Target: carrier domain-containing protein from Streptomyces (possibly a single domain of it), with the sequence MYEELKEILVDELQVRAEDVAPTAGREEVGLDSLAAVELAALLSGRYGVRIHDYEVLEADTVADVAELLAERRAPASDRAPGTPAAPAPGVS

Starting minibinder: PFVRVELRGDIITVYIIDDNGREHVFNVNIGPVRHLSDFDIARSVLRQIKPPIEDIPKRQYGGDEKKIMRKEAEVYRELLEQILEVLRAAQ

In silico complex, binder last:
């Protein structure tokens, strides 16, 4: 997922490729509030999953966002009961 | 915050009622970007009004960057959804 996420950051959000690294934080790649909303919409639309902007904002690094995306793309299963299986939350 | 979006011709009007009840109004001409996808039009609108939108939470929550960013994201998410809706309805 990381390489696919990097391509989206560079191509859709105009992040410089040299600024993107797995350990890069939101500030280092310029993921402010608007960019987080745009990224959440892009990821949700492209991969058919539910990614919330607040989840992007809570991520510490680019790798954390890639893990979130990979987790939401995984087929539903009886794994980890503490892992959210569907978007919940109530931001409206 | 309560948000509302209207489209008349090439003008998108954005209304925001902040948590203090104050109304903020922005007009954006989308004529120059009308050839883009609805998503890219919406992004262009939001990026044009980004500075004044971001000033609203800073005045309300000054100093708490996480709270400010979450509030900004709430506003942007609602606006994105409504801008896409009015663009879709105009097709």
């Amino acid at each position: 997922m990381y390489e696919e996420l990097k391509e989206i950051l560079v191509d859709e959000l105009q992040v410089r490729a040299e600024d993107v690294a797995p350990t890069a934080g939101r500030e280092e790649v310029g993921l402010d509030s608007l960019a987080a909303v745009e990224l959440a919409a892009l990821l949700s639309g492209r991969y058919g999953v539910r990614i919330h902007d607040y989840e992007v904002l809570e991520a510490d690094t680019v790798a954390d966002v890639a893990e979130l995306l990979a987790e939401r793309r995984a087929p539903a299963s009886d794994r980890a009961p503490g892992t959210p299986a569907a978007p919940a939350p109530g931001v409206s | 915050p309560f948000v509302r979006v209207e489209l008349r011709g090439d003008i998108i009007t954005v209304y925001i009622i902040d948590d203090n009840g104050r109304e903020h109004v922005f007009n954006v001409n989308i004529g120059p970007v009308r050839h883009l996808s609805d998503f890219d039009i919406a992004r262009s609108v939001l990026r044009q009004i980004k500075p004044p939108i971001e000033d609203i939470p800073k005045r309300q929550y000054g100093g708490d960057e996480k709270k400010i960013m979450r509030k900004e994201a709430e506003v942007y998410r609602e606006l994105l959804e409504q801008i896409l809706e009015v663009l879709r309805a105009a097709q």

All structures and binding outcomes described here are computer predictions, not measurements.

The first mutant is F39→I/L46→W, both in the binder's first helix, where F39 rests on target A41 and L42, and L46 on target L34. It is a much poorer predicted binder. No reliable pose emerges, so new contacts cannot be read. Isoleucine may lack the reach of the ring, or tryptophan may crowd its site. The starting sequence remains the working design.

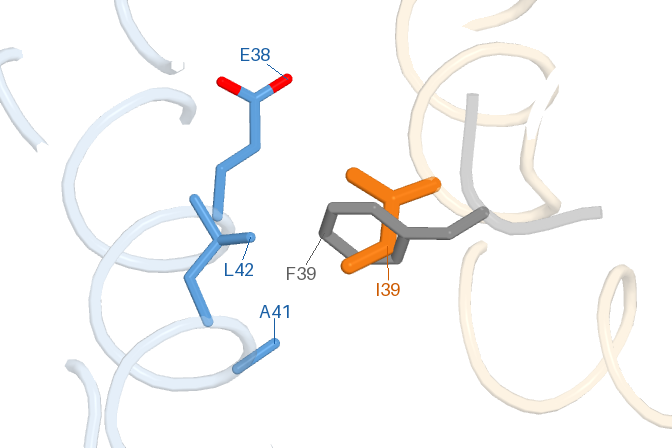
F39→I, overlaid on the earlier pose near target E38, A41 and L42, with the old side chain gray, the new one orange and target residues blue. These views use one predicted model apiece and draw its polar contacts as dashes; only those that persist from model to model count as bonds in the text.

In E54→D/E74→G, binder E54 hydrogen-bonds to target S33 but lies near the like-charged target D32, while E74, in the second helix, has no steady contact. Predicted binding is essentially unchanged, and neither change is kept. The shorter D54 leaves the target, and binder K50 loses its salt bridge to target D32, so reduced repulsion may be offset by lost attraction.

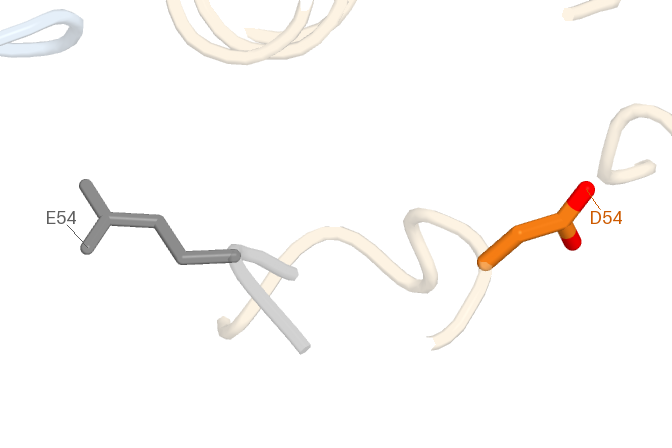
E54→D, with the old binder overlaid on the new pose and no target residue near enough to draw.

E54→D/Y76→F repeats the shortening and alters a second-helix tyrosine that lies against target S33, L34 and V37. The prediction stays about level, and the working design stands. D54 again loses contact, while F76 covers the same residues, suggesting that the ring does the packing without needing its hydroxyl.

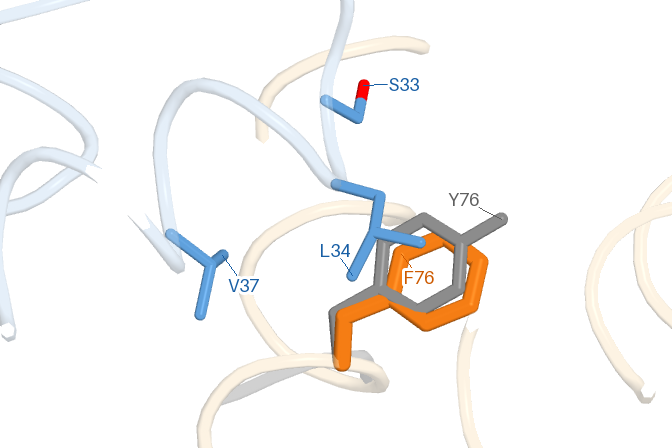
Y76→F beside target S33, L34 and V37.

P51→I/Y76→F pairs that ring change with one at a first-helix proline that makes no steady contact. This is neither a better nor a poorer predicted binder, and it is set aside. F76 holds the same patch, I51 stays off the target, and binder K50 lets go of target D32 and L34 at no evident net cost.

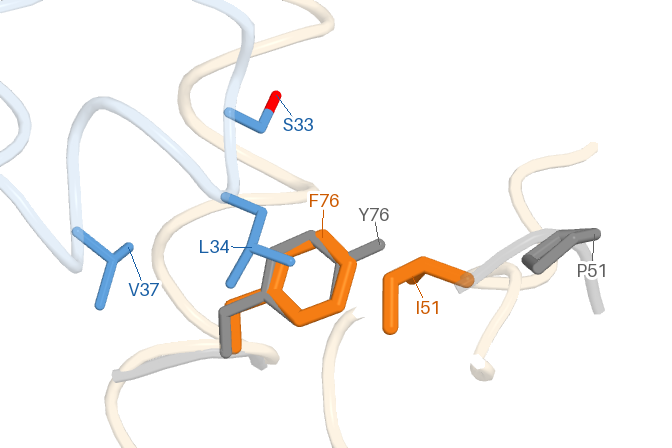
Y76→F and P51→I, with target S33, L34 and V37.

A73→N/E74→Q/Y76→M/E78→S alters the second helix, where A73 touches target D53, Y76 covers its usual patch, and neither glutamate engages. The result is a far poorer predicted binder and is dropped. N73 gains a backbone hydrogen bond to target S33 and touches target L57, but M76 misses target V37, and binder R70 loses target Y54 and E58. Losing the ring or crowding position 73 could each be responsible.

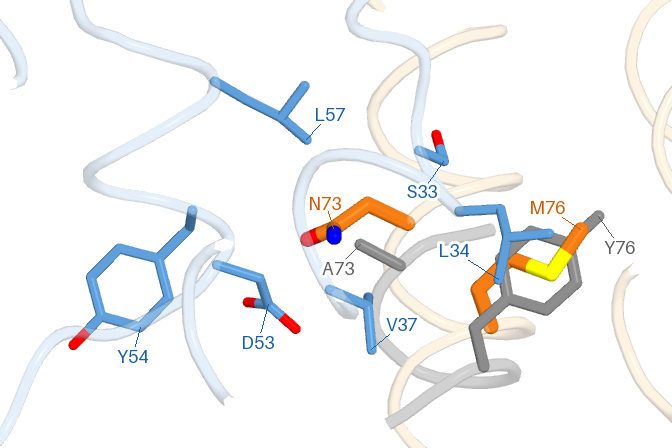
A73→N and Y76→M among target S33, L34, V37, D53, Y54 and L57.

Next is E72→S/L84→Q, also in the second helix. E72 packs against target S33 and hydrogen-bonds to it, while L84 has no steady partner. This mutant is a better predicted binder and becomes the working design. S72 only grazes target S33, which now hydrogen-bonds to the backbone of binder M69. Q84 makes no contact, and binder R70 leaves target Y54 and E58. Removing a bulky acid near an acidic surface may help, though the two changes are not separated.

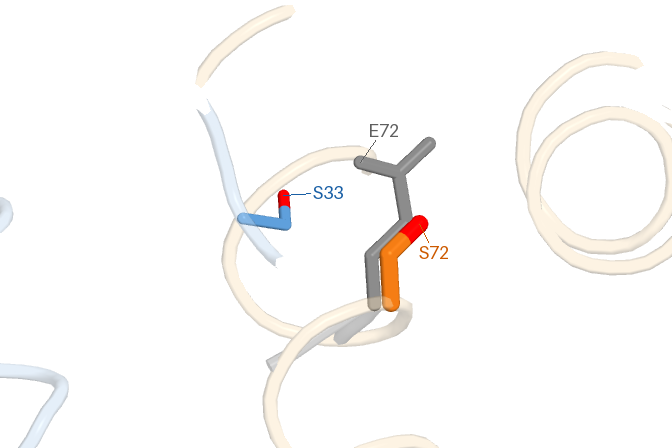
E72→S next to target S33.

R43→W/L80→N involves both helices. R43 forms salt bridges with target E12 and E38 and a hydrogen bond to the E12 backbone, while L80 brushes target V37 and A41. The pair makes a much poorer predicted binder and is discarded. W43 lies on target L34, V37 and E38, and N80 just reaches target A41. Added packing probably cannot replace the charge pairing, and asparagine may also suit its nonpolar surroundings badly.

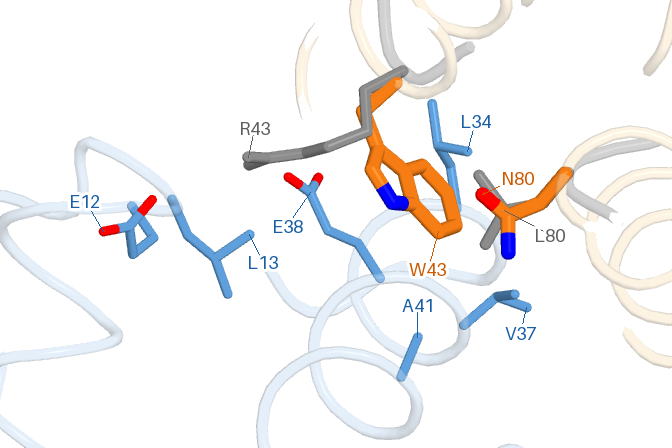
R43→W and L80→N, with target E12, L13, L34, V37, E38 and A41.

In L46→G/R47→K, both original first-helix residues lean on target L34, and R47 also hydrogen-bonds to target Q14 and pairs with target E38. A poorer predicted binder results, so neither is adopted. G46 hardly reaches target L34, and K47 keeps that packing but loses the polar links. Lysine apparently cannot reproduce arginine's hydrogen bonding here, and glycine may also loosen the helix.

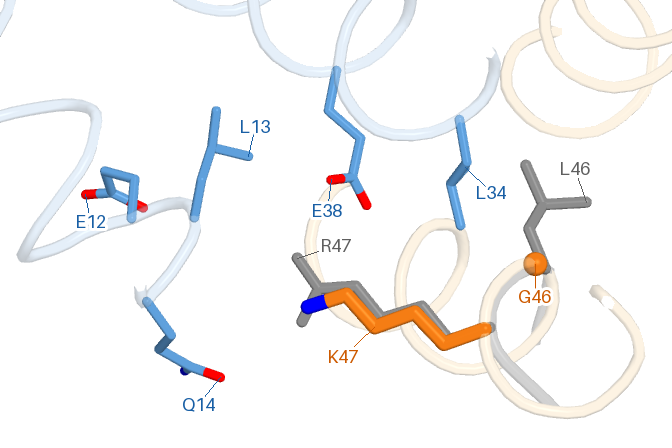
R47→K and L46→G near target Q14, L34 and E38.

E54→L/K66→Q replaces the glutamate near target D32 and a second-helix lysine with no steady contact. It is a markedly poorer predicted binder and goes no further. L54 skims target S33, Q66 touches nothing steadily, and binder R77 packs less on target D53. These contacts do not explain so large a drop.

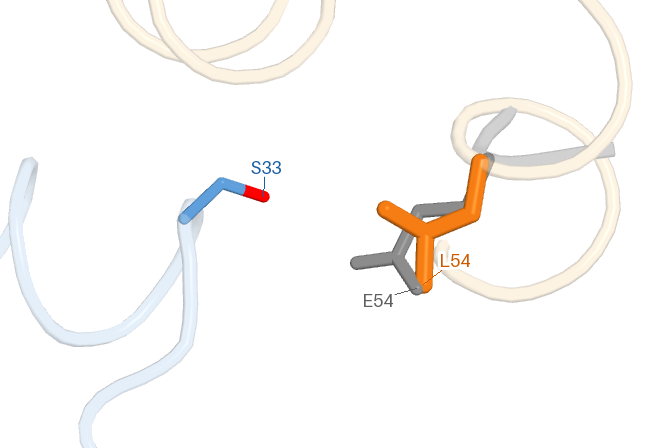
E54→L beside target S33.

Y76→F/E81→Y returns to the ring over target S33, L34 and V37, along with a second-helix glutamate that has no target partner. Together they give a better predicted binder, the new working design. F76 keeps the same contacts and Y81 gains none. Earlier mutants carrying F76 were neutral, so the gain may depend on the altered background or on shedding another negative charge.

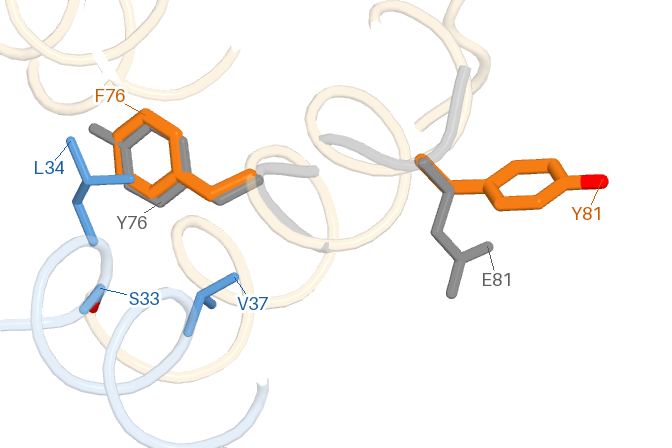
Y76→F and E81→Y, with target S33, L34 and V37.

M69→F/F76→Y restores the tyrosine on that patch and replaces M69, which packs against target D32 and hydrogen-bonds through its backbone to target S33. The mutant is a far poorer predicted binder and is not kept. Y76 makes the familiar contacts, but F69 only skirts target R26, S33 and L57, without the hydrogen bond. Since tyrosine was tolerated before, the rigid ring at 69 is the likelier cause.

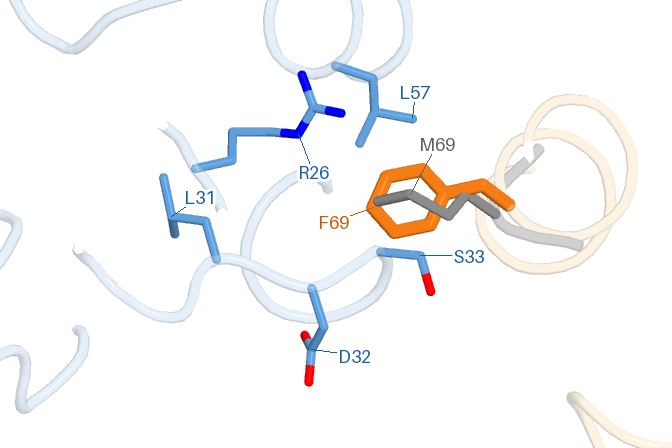
M69→F among target R26, L31, D32, S33 and L57.

S44→N/R70→M/K71→E/E74→A changes one first-helix and three second-helix residues, none in steady contact in the working design. This is a better predicted binder, and all four are carried forward. M70 settles on target Y54, L57 and E58, and binder M69 moves from target D32 to L57. The other three stay clear of the target. New hydrophobic packing is a plausible explanation, although R70→M is never tried alone.

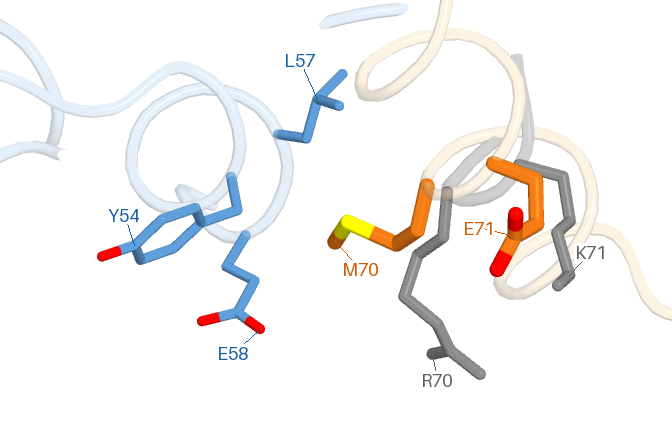
R70→M and K71→E, with target Y54, L57 and E58.

F39→I/L80→G shrinks the residue on target A41 and L42 and the one now resting on target V37. The combination is a much poorer predicted binder and is left behind. Neither new residue holds a contact, binder F76 slips off target V37, and binder R47 loses target Q14. The smaller side chains probably leave this nonpolar face uncovered.

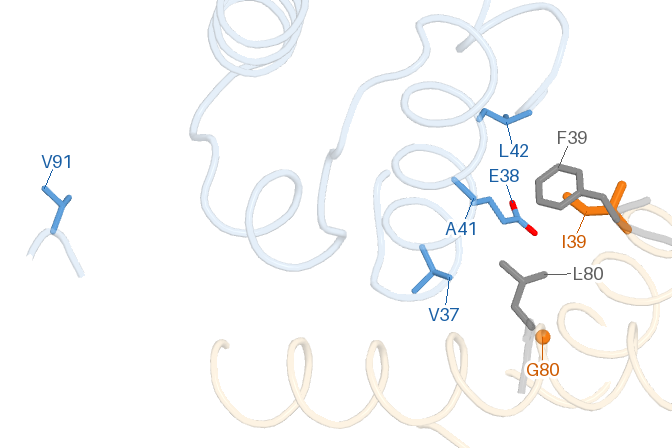
F39→I and L80→G near target V37, E38, A41 and L42.

V25→I/K58→R/K67→R/Y81→N spans the binder's third strand and both helices, at positions without steady target contacts. Predicted binding holds about even, and the working design stays. The replacements make no steady contacts either, which suggests that position 81 does not specifically need tyrosine.

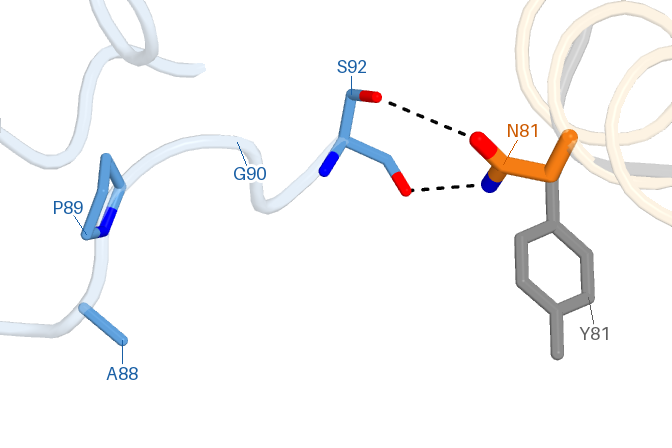
Y81→N, with target A88, P89, G90 and S92.

In A73→L/Q84→K, the alanine lightly touches target S33, V37, D53 and L57, and the glutamine has no partner. The outcome is a poorer predicted binder, which is not retained. L73 packs on target S33, D53, Y54 and L57, but binder M70 loses target L57 and E58, and K84 stays unengaged. The larger residue seems to gain its contacts at its neighbor's expense.

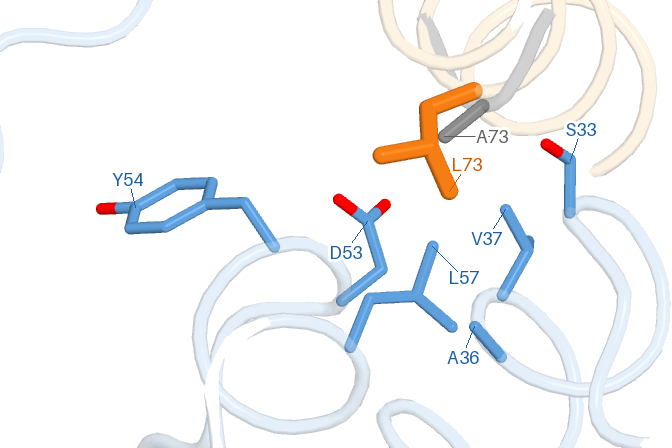
A73→L among target S33, V37, D53, Y54 and L57.

R43→M/L46→F/A73→L/R77→I alters the arginine paired with target E12 and E38, the leucine on target L34, the lightly packed alanine, and R77, which lies on target V37 and forms a salt bridge with target D53. It is a far poorer predicted binder and is abandoned. The complex has no dependable pose. Lost charge pairing and added bulk are both plausible causes.

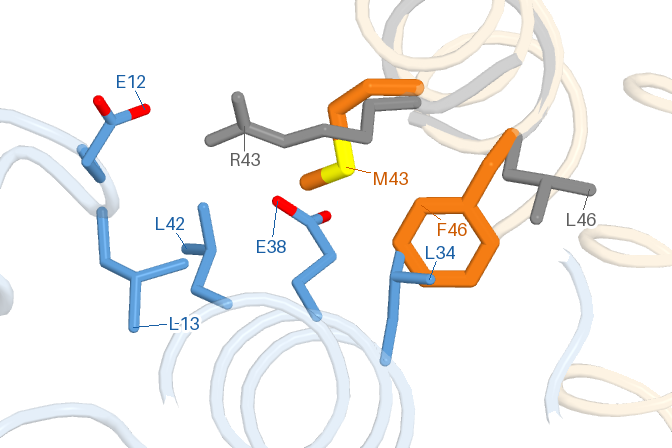
R43→M and L46→F, overlaid on the earlier pose near target E12, L13, L34 and E38.

L46→T/F76→Y/L80→N/Q84→L changes the residues covering target S33, L34 and V37, plus the unengaged Q84. This too is a much poorer predicted binder, and the working design is unchanged. T46 and Y76 keep their partners, N80 only brushes target V37 and A41, and L84 finds none. Binder R43 loses its links to target E12, so more polar packing residues may unsettle the nearby salt bridges.

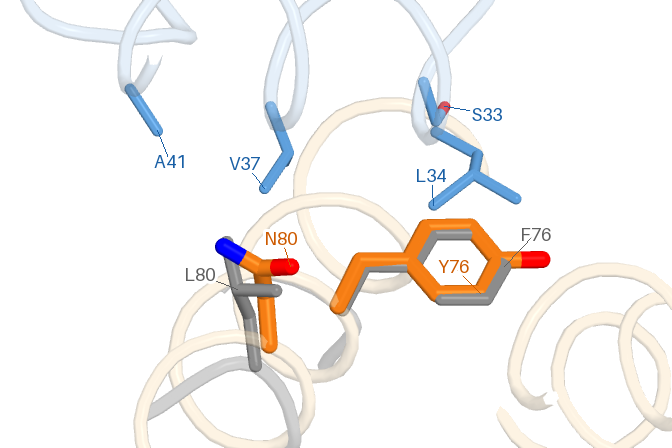
F76→Y and L80→N beside target S33, L34, V37 and A41.

L46→F/K66→A/M69→E/L80→V replaces the leucines on target L34 and V37, a lysine grazing target E58, and the methionine now on target R26 and L57. A far poorer predicted binder comes out, and nothing is kept. With no trustworthy pose, the cause is uncertain, but it could be extra negative charge near target D32 or a misfit at either leucine position.

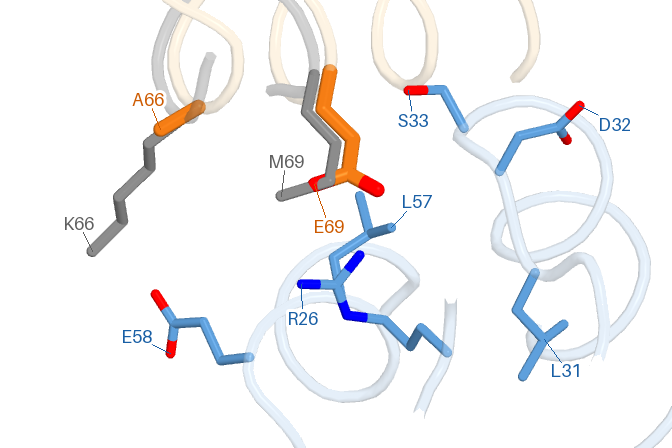
M69→E and K66→A, overlaid on the earlier pose near target R26, D32, S33, L57 and E58.

R43→G/R77→W removes the arginines that pair with target E12 and E38 and with target D53, respectively. The mutant is a substantially poorer predicted binder and is rejected. The pose shifts, G43 scarcely meets target L34 and E38, and W77 spreads across target V37, A40, A41 and D53. Broader packing again seems unable to make up for lost salt bridges.

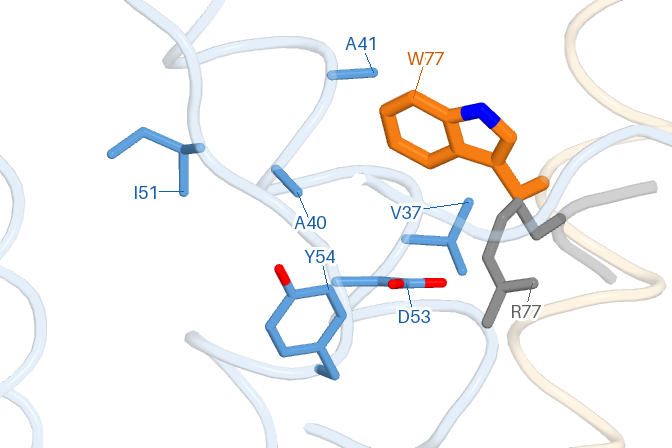
R77→W among target V37, A40, A41 and D53.

The best design overall carries S44→N/R70→M/K71→E/E72→S/E74→A/Y76→F/E81→Y/L84→Q. It is a far better predicted binder than the start, with a confidently modelled interface.

Final sequence: PFVRVELRGDIITVYIIDDNGREHVFNVNIGPVRHLSDFDIARNVLRQIKPPIEDIPKRQYGGDEKKIMMESAAVFRELLYQIQEVLRAAQ

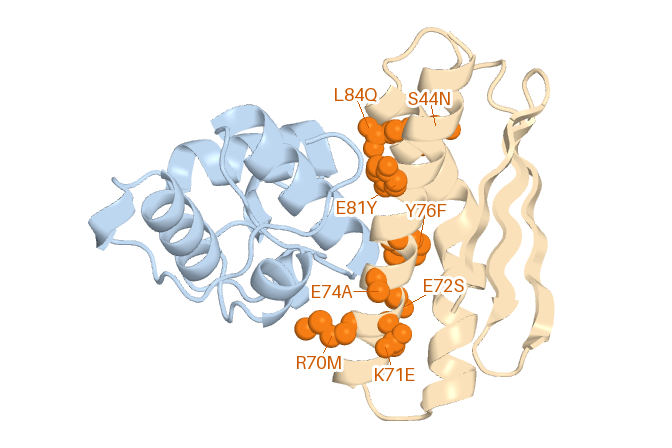
The final complex, with the target pale blue, the binder pale orange and side chains that differ from the start as orange spheres.

The predictions favor a binder whose two helices cover the target's nonpolar patches and meet the surrounding acids with positive side chains, though every inference rests on combined changes. Arginines at binder positions 43, 47 and 77 pair with target E12, E38 and D53. K50 pairs with target D32, but that link appears more dispensable. The packing calls for phenylalanine at 39 against target A41 and L42, leucines at 46 and 80 against target L34 and V37, and an aromatic ring at 76 over target S33, L34 and V37. Flexible methionines at 69 and 70 suit the area around target L57, with small residues at 72 and 73 leaving room near target S33.

The predictions argue against trading the interface arginines for hydrophobic residues, resizing the packing leucines or making them polar, enlarging position 73, and placing a ring or an acid at 69. More contacts at one position are not enough if they cost a salt bridge or displace a neighbor.